Client: The target is conserved oligomeric Golgi complex subunit 6 from Tylenchina, possibly just one domain of it: MLNCLNAIKSVIILYQYTDTKLEMIKAQIDANEDVLVSEQASLILTKTGLVEIYTKCLAHQPNQGPLSKISGMEAERISSAVSLFNAFLERPDGYQCNQVAKISSTRIRESIQVRTMDNVIRAYNVILTKIKNPDNLYPEVNMKTVEEIKEILK

The starting design is an 85-residue minibinder: SSIDEELKRALDEIEKLPDEDEAKKKLKELGRYVEKIVKEDPNVSPVVRKIWTLLVLYEIQGGEIGAKRLAATIKRIIAKLEASM

Here is the predicted structure of the unmutated complex.
């Protein structure tokens, strides 16, 4: 889909008086990119086990007690998900949607990858912030900083 | 299932709202509703489960692309999922 839409856009740009059609094609390209970004971010967080951890981090309120005492938020479960996330960082291609791998435009493929990783890192940072808060009573969990993750993904 | 169709209708209604701030409120409400369904029933359809995992990210993705555009994105993903089933 994206390769065909990008090729059509390139031809249409060469011909004047097509502003409405060009806007429609750009909107379709954006919609397809959004789908791939959303699917890849969801896939990475699901396969690393971070999706349920993130959900519980968002829902947690201080009156429920420390986050480490909430079912599903035990330090061992956090460490297991962090280990899977670190394995993803070492081999990110294993988590890529096949559709993204087939995109011929380097610009579009890199845009999707950058946006996907920004989404994942923002979710990770919500988790990291909660785990590092001393009120949540986590022992030392070996989580990379956001800066370390960004350096690995360069 | 009837829940599948209810959630798809809700996403369609959110996409069509004229006001982005109202769309943000409705999408957030939908996320809480779907989470409740998933927590209470371990046998939810693949459609319900997929909607839930995507709505988990609504704060991040709704902030990036807006709630109406996110609702449209989720609808496209669900249509693709159903076509493969």
């Amino acid at each position: 889909m994206l390769n065909c839409l990008n090729a059509i856009k390139s031809v249409i740009i060469l011909y004047q008086y097509t502003d409405t059609k060009l806007e429609m094609i750009k909107a379709q390209i954006d919609a397809n990119e959004d789908v791939l970004v959303s699917e890849q971010a969801s896939l990475i967080l699901t396969k690393t086990g971070l999706v349920e951890i993130y959900t519980k981090c968002l829902a947690h309120q201080p009156n429920q007690g420390p986050l480490s005492k909430i079912s599903g938020m035990e330090a061992e479960r956090i460490s297991s998900a962090v280990s899977l996330f670190n394995a993803f960082l070492e081999r990110p291609d294993g988590y890529q949607c096949n559709q993204v791998a087939k995109i011929s435009s380097t610009r579009i493929r890199e845009s999707i990858q950058v946006r996907t990783m920004d989404n994942v890192i923002r979710a990770y940072n919500v988790i990291l912030t909660k785990i590092k808060n001393p009120d949540n009573l986590y022992p030392e969990v070996n989580m990379k900083t956001v800066e370390e993750i960004k350096e690995i993904l360069k | 299932s009837s829940i599948d169709e209810e959630l798809k209708r809700a996403l369609d209604e959110i996409e069509k709202l004229p006001d982005e701030d109202e769309a943000k409120k409705k999408l957030k409400e939908l996320g809480r509703y779907v989470e409740k369904i998933v927590k209470e029933d371990p046998n939810v359809s693949p459609v319900v489960r997929k909607i839930w995992t995507l709505l988990v990210l609504y704060e991040i993705q709704g902030g990036e692309i807006g709630a109406k555009r996110l609702a449209a994105t989720i609808k496209r993903i669900i249509a693709k999922l159903e076509a493969s089933m």

How does it sit?

Consultant: Every structure and binding effect here is a computational prediction, with no experimental measurement behind it. The binder lays helices 3 and 4 across a largely helical surface. On helix 3, Trp52, Val56, Leu57 and Ile60 cover a patch around the target's Tyr54, while Gln61 hydrogen-bonds to target Ser38 and Asn119. In the following loop, Glu64 pairs with target Arg115. On helix 4, Thr73, Arg76 and Ile77 surround target Val35, flanked by salt bridges from Arg69 to target Asp34 and from Lys80 to target Glu39.

Client: What does mutating the binder with Glu35Asn/Glu59Lys/Ile65Leu do to binding?

Consultant: Predicted binding becomes much stronger, and this becomes the working design. Leu65 rests on target Asp34 as isoleucine did, Asn35 gives up a faint touch on target Thr55, and Lys59 grazes target Leu58 as well as Tyr54. Elsewhere, Trp52 gains target Val51 and Thr55, though Gln61 loses its bond to target Ser38. Removing two acids may suit this acidic surface, but no single mutation can be credited.

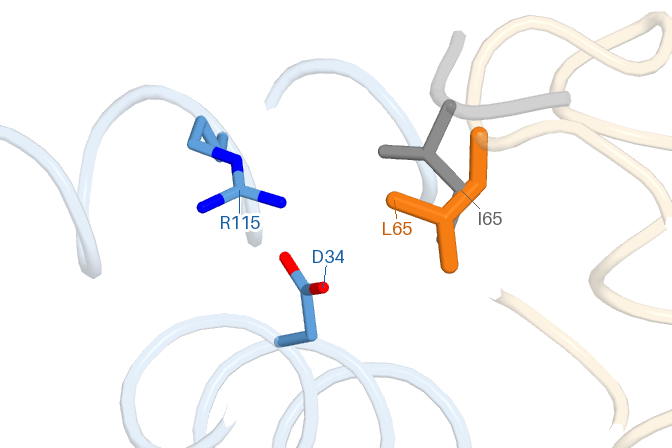
Ile65Leu, with the old side chain gray, the new one orange, and target Asp34 and Arg115 blue. Each close-up shows one of several predicted models, with close polar atoms joined by dashes; the text follows the consensus of the predictions, so the two can differ.

Client: Suppose someone swapped in Ile3Leu/Lys25Arg. Would that be an upgrade?

Consultant: No, a large predicted downgrade. Neither position has a lasting contact with the target before or after. Helix 3 loses some packing while Glu64 gains a salt bridge to target Arg115, but the contacts don't explain why such mild mutations cost so much.

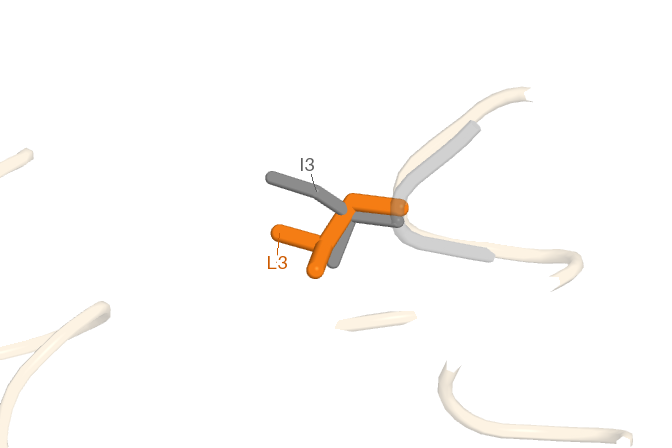
Ile3Leu, with no target residue near enough to draw.

Client: Verdict on Lys50Arg/Leu65Glu/Ile77Ala?

Consultant: Highly detrimental in the prediction, with no reliable pose from which to read new contacts. Lys50 only skims target Ser42 in the working design. Glu65 would put an acid beside target Asp34, and Ala77 would remove most of a side chain lying on target Val35 and Glu39. Either could plausibly hurt.

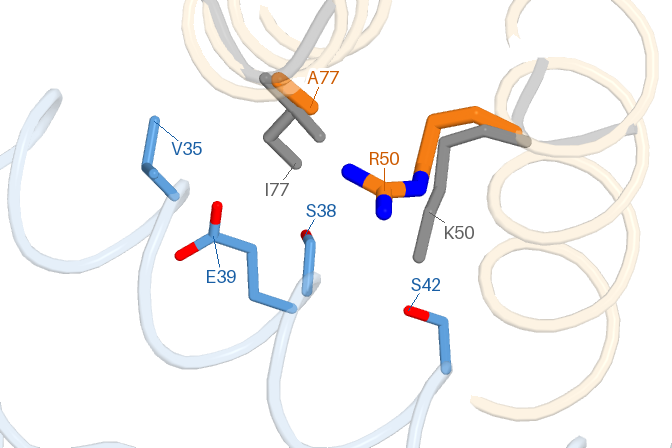
Ile77Ala and Lys50Arg overlaid on the earlier pose, with target Val35, Ser38, Glu39 and Ser42.

Client: Is Gln61Glu/Glu64Leu/Arg76Val expected to increase affinity?

Consultant: No, a steep decrease is expected, and the binder's placement is uncertain. In the working design, target Arg122 makes a backbone hydrogen bond with Gln61 and a salt bridge with Glu64, while Arg76 lies on target Val35. Leucine cannot keep that salt bridge, and valine may lack arginine's reach.

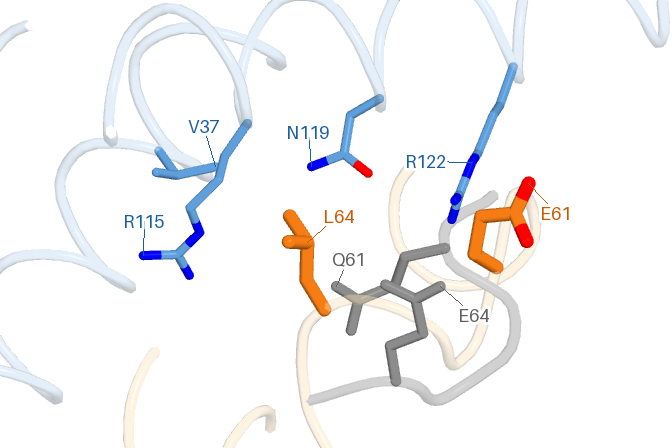
Gln61Glu and Glu64Leu with target Val37, Arg115, Asn119 and Arg122.

Client: What would you expect from Lys59Met/Arg69Lys/Arg76Asp?

Consultant: Expect much weaker binding, likely. No dependable pose emerges. Lys59 has little contact to lose, and Lys69 keeps the charge that pairs with target Asp34, though with less reach. Asp76 would replace a long side chain over target Val35 with a short acid, which the nearby target acids may repel.

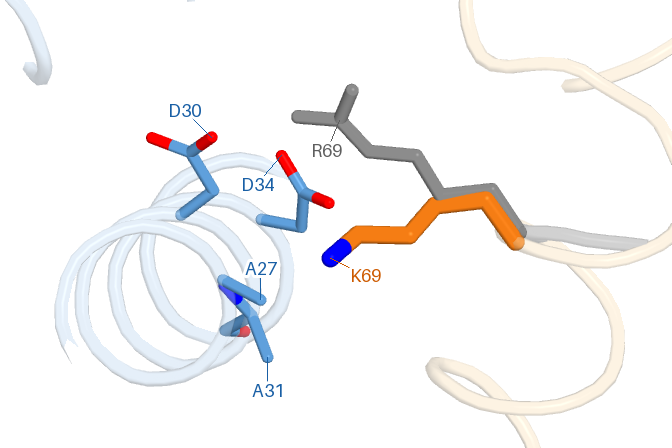
Arg69Lys overlaid on the earlier pose, with target Ala27, Asp30, Ala31 and Asp34.

Client: Does Lys50Phe/Glu64Gln/Ile77Val favor binding or disfavor it?

Consultant: It strongly disfavors predicted binding and leaves the pose unresolved. Gln64 lacks the charge that pairs with target Arg122, Val77 offers less to target Val35 and Glu39, and Phe50 brings a bulky ring toward target Ser42. Their shares of the loss can't be separated.

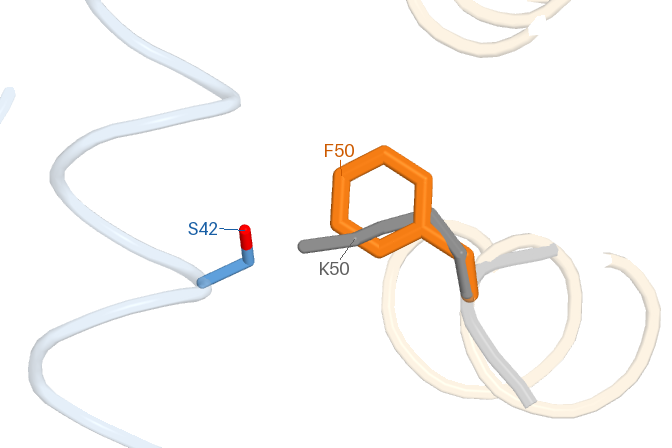
Lys50Phe overlaid on the earlier pose, beside target Ser42.

Client: What consequence does Leu57Arg/Ile60Met/Lys80Arg have?

Consultant: Modelled binding becomes far weaker, with no trustworthy placement. Leu57 normally sits against target Ser38, Ala41 and Asn119, probably a poor site for a long, charged arginine. The other mutations may disturb Ile60's fit between target Tyr54 and Ala123, and Lys80's links to target Glu39 and Gln99.

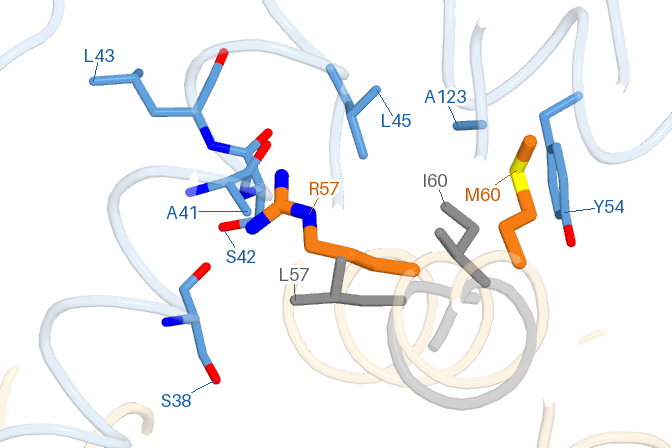
Leu57Arg and Ile60Met overlaid on the earlier pose, with target residues including Ser38, Ala41, Tyr54 and Ala123.

Client: Would swapping in Ile60Val/Arg69His be an upgrade?

Consultant: No, a severe computed downgrade, and the binder finds no convincing position. Valine trims a side chain nestled among target Tyr54, Asn119, Arg122 and Ala123. Histidine, shorter than arginine and mostly neutral, is unlikely to sustain the salt bridge to target Asp34.

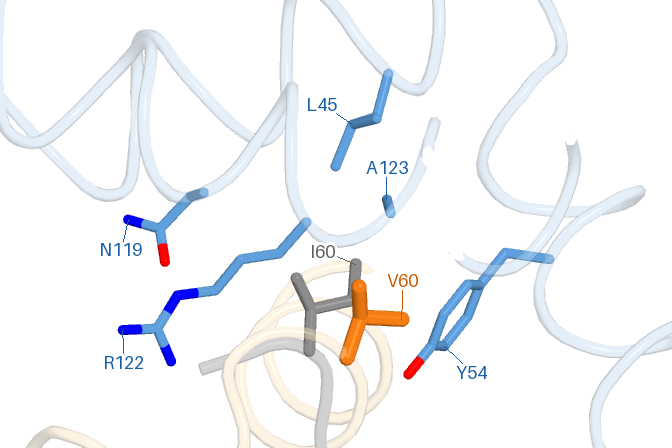
Ile60Val overlaid on the earlier pose, with target Leu45, Tyr54, Asn119, Arg122 and Ala123.

Client: Your verdict on Trp52Tyr/Ile60Glu/Lys80Tyr?

Consultant: Very detrimental, as modelled, and the binder shifts. Tyr52 keeps target Thr55 but trades the target's Val51 and Glu52 for Leu58. Glu60 merely brushes target Arg122, and Tyr80 loses target Glu39 and Gln99. New contacts from the binder's Lys39 and Arg49 don't compensate. A charge at the largely nonpolar site of Ile60 may help drive the shift.

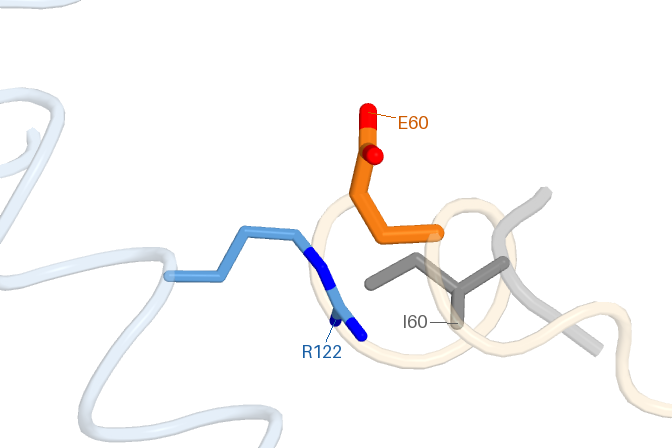
Ile60Glu beside target Arg122, with the old binder overlaid on the new pose.

Client: Should Glu22Thr/Thr73Ile increase affinity?

Consultant: Yes, an increase is expected, and both mutations join the working design. Position 22 stays clear of the target. Ile73 covers target Asp34 and Val35 as threonine did, but its larger, nonpolar side chain probably suits the valine better, although this design doesn't isolate it. Hydrogen bonds also appear from Lys50 to target Ser42 and from Arg76 to target Asn32.

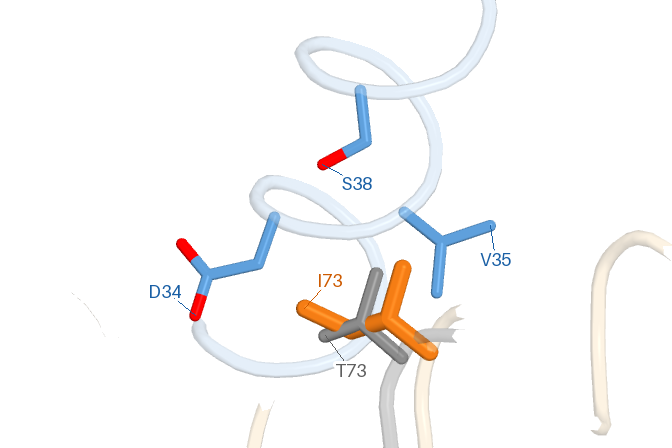
Thr73Ile with target Asp34, Val35 and Ser38.

Client: What would you expect if Leu54Gln/Glu64Arg/Ile73Leu were applied?

Consultant: Expect weaker binding, likely. Gln54 only grazes target Ser38 and Ser42, where leucine fits closely. Arg64 exchanges the salt bridge with target Arg122 for a presumably repulsive approach to target Arg115. Leu73 keeps isoleucine's partners, so the contacts point more toward the other two mutations.

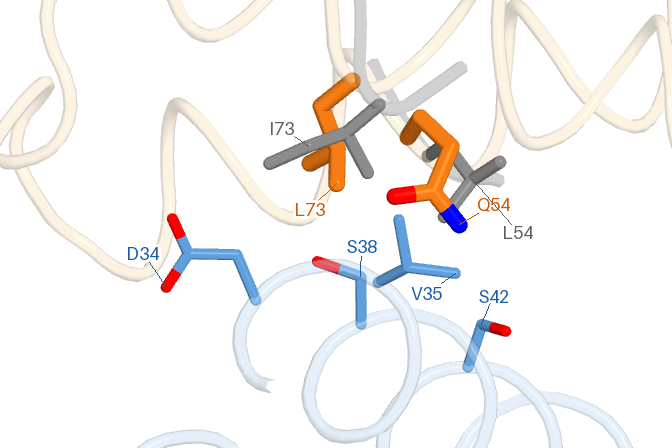
Ile73Leu and Leu54Gln with target Asp34, Val35, Ser38 and Ser42.

Client: Is binding favored or disfavored by Trp52Phe/Glu64Trp?

Consultant: Heavily disfavored, the prediction says. Trp52 spans target Val51, Glu52 and Thr55, whereas the smaller phenylalanine holds only the valine. Trp64 gives up the salt bridge to target Arg122 for glancing contacts with target Asp34, Arg115 and Asn119, so bulk seems a poor substitute for charge there.

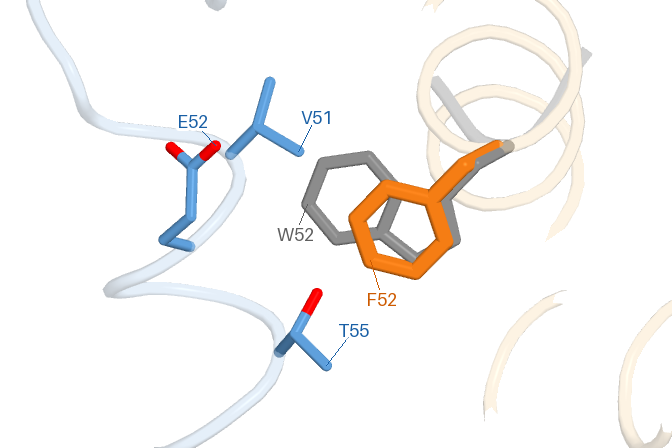
Trp52Phe with target Val51, Glu52 and Thr55.

Client: How does Leu54Phe/Val56Arg/Glu64Gln affect binding?

Consultant: Computed binding becomes much weaker, without a credible pose. Val56 fits against target Val51, Tyr54 and Thr55, where arginine would probably be crowded and partly buried. Phe54 may be too large beside target Ser38 and Ser42, and Gln64 again removes the acid facing target Arg122.

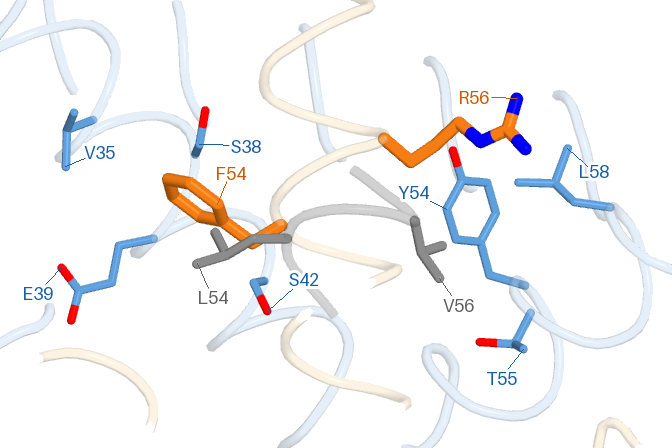
Val56Arg and Leu54Phe with target residues including Ser38, Ser42, Tyr54 and Thr55.

Client: Suppose Lys59Met/Arg69Tyr went in. An upgrade?

Consultant: No, a predicted downgrade. Tyr69 lies against target Ala31 and Asp34 and hydrogen-bonds to the latter, but arginine's salt bridge is gone. Met59 only brushes target Tyr54 and Leu58, whereas lysine now rests firmly on that leucine. Leu65 and Ile73 also slip off target Asp34, which may be better served by a charged partner.

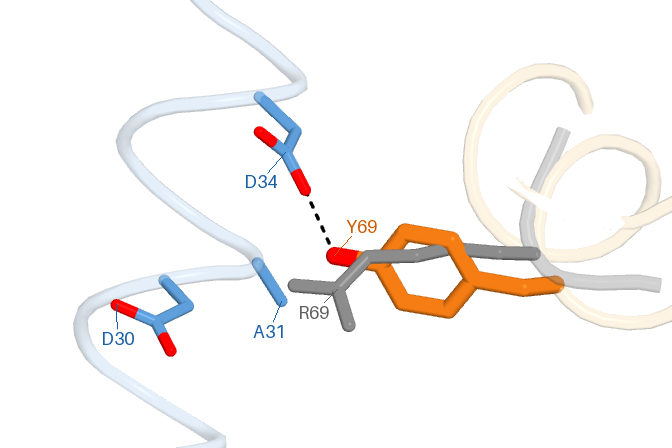
Arg69Tyr with target Asp30, Ala31 and Asp34.

Client: Verdict on Leu57Gln/Gln61Thr/Arg76Asp?

Consultant: Sharply detrimental by prediction, with a pose too uncertain to interpret. Gln57 would make the contact with target Ala41 polar, and the shorter Thr61 may fit differently near target Arg122. Asp76 would probably forfeit arginine's hydrogen bond to target Asn32 and its cover of target Val35.

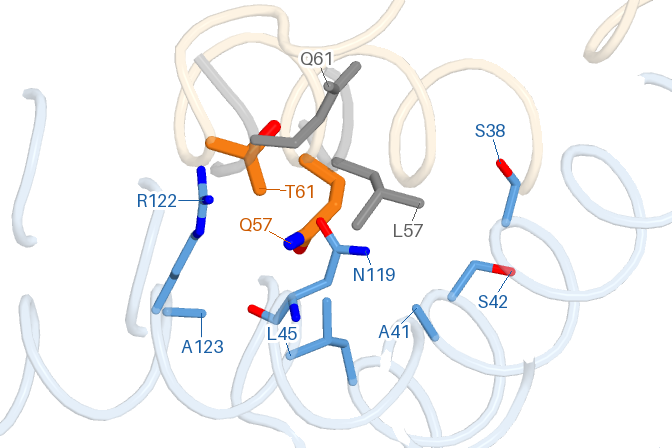
Leu57Gln and Gln61Thr overlaid on the earlier pose, with target residues including Ser38, Ala41, Asn119 and Arg122.

Client: Is Lys39Glu/Leu57Val/Leu70Phe expected to raise affinity?

Consultant: Yes, a rise is expected, and all three enter the working design. Val57 keeps target Ser38 and Ala41 and exchanges the target's Asn119 for Ser42. Phe70 reaches target Ser38, where leucine had no stable contact, and binder position 39 stays off the interface. Gln61 now hydrogen-bonds to target Ser38 and Asn119, perhaps because the smaller valine leaves it room, though no design separates these mutations.

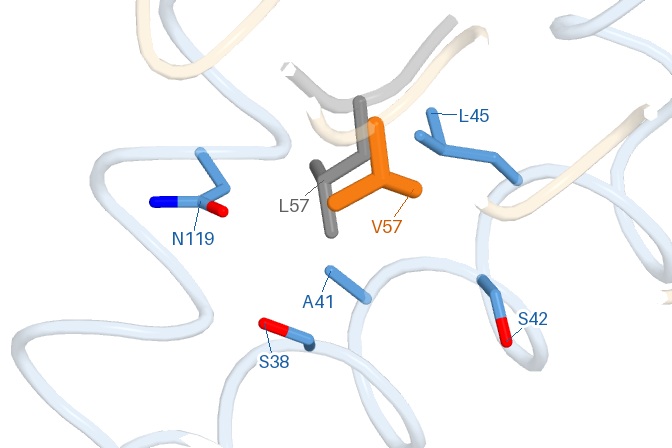
Leu57Val with target Ser38, Ala41, Ser42, Leu45 and Asn119.

Client: What should I expect from Glu64Asp/Ile73Ala?

Consultant: Expect weaker binding, probably. Asp64 keeps the salt bridge to target Arg122 but sits near the like charge of target Asp118. Ala73 retains target Val35 and loses target Asp34. Gln61's bonds to target Ser38 and Asn119 also vanish, suggesting that shortening these side chains loosens the neighboring fit.

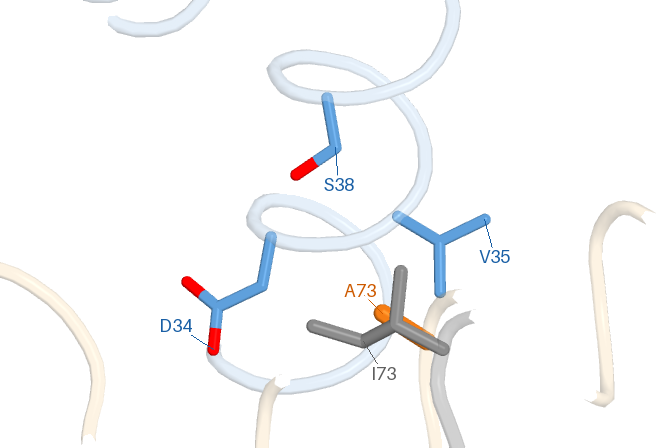
Ile73Ala with target Asp34, Val35 and Ser38.

Client: Does Arg49Gln/Leu54Val/Gln61Leu favor binding or disfavor it?

Consultant: It greatly disfavors modelled binding. Leu61 still touches target Asn119, but glutamine's hydrogen bonds are all lost, a likely part of the cost. Val54 makes only light contact with target Ser42, which Lys50 and Thr53 also release. Gln49 loses just a faint touch on target Glu52.

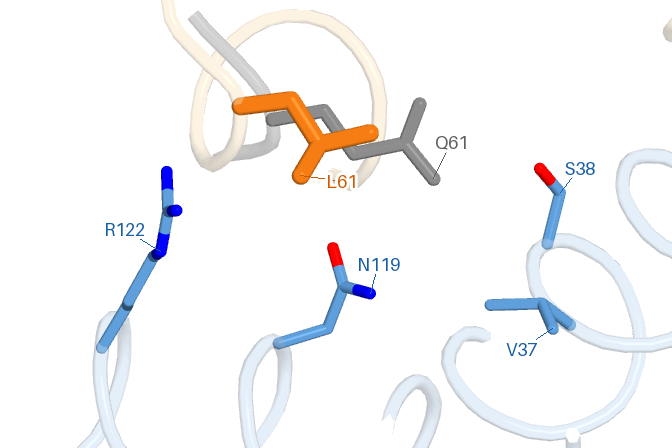
Gln61Leu with target Val37, Ser38, Asn119 and Arg122.

Client: Which design comes out best overall?

Consultant: The one carrying Glu22Thr/Glu35Asn/Lys39Glu/Leu57Val/Glu59Lys/Ile65Leu/Leu70Phe/Thr73Ile. It has a confidently modelled interface and is predicted to bind far better than the start.

Its sequence is: SSIDEELKRALDEIEKLPDEDTAKKKLKELGRYVNKIVEEDPNVSPVVRKIWTLLVVYKIQGGELGAKRFAAIIKRIIAKLEASM

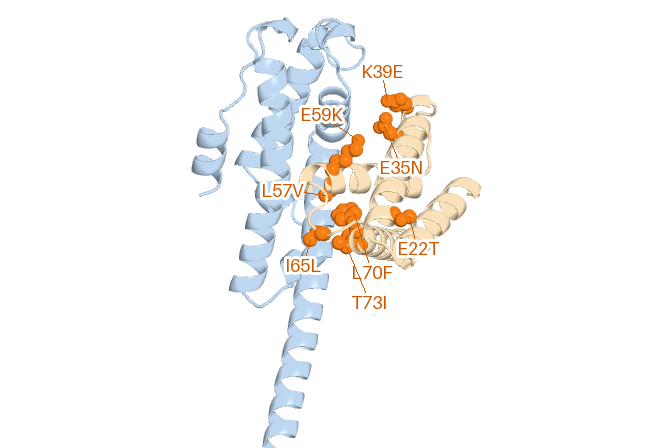
The whole final complex, with the target pale blue, the binder pale orange and side chains that differ from the start as orange spheres.

Client: So what does this target want from a binder?

Consultant: The predictions favor closely fitted nonpolar side chains on helices 3 and 4, with specific polar partners among them. Since the mutations all come in groups, preferences at single positions are inferences.

On helix 3, they favor the broad ring of Trp52 over target Val51 and Glu52, branched Val56 and Ile60 against target Tyr54, compact Val57 at target Ala41, and Leu54 at target Ser42. Gln61 supplies an amide for target Ser38 and Asn119. On helix 4, they favor Phe70 at target Ser38, with Ile73, Ile77 and the long Arg76 around target Val35. Three charge pairs complete the interface: Glu64 with target Arg122, Arg69 with target Asp34, and Lys80 with target Glu39.

The predictions argue against charges at binder positions 56, 57 and 60, acids at 65 and 76, smaller side chains at 52, 60, 73 and 77, and replacing Leu54, Gln61 or the salt-bridging residues. Even conservative mutations away from the interface can lower predicted binding, so they need checking too.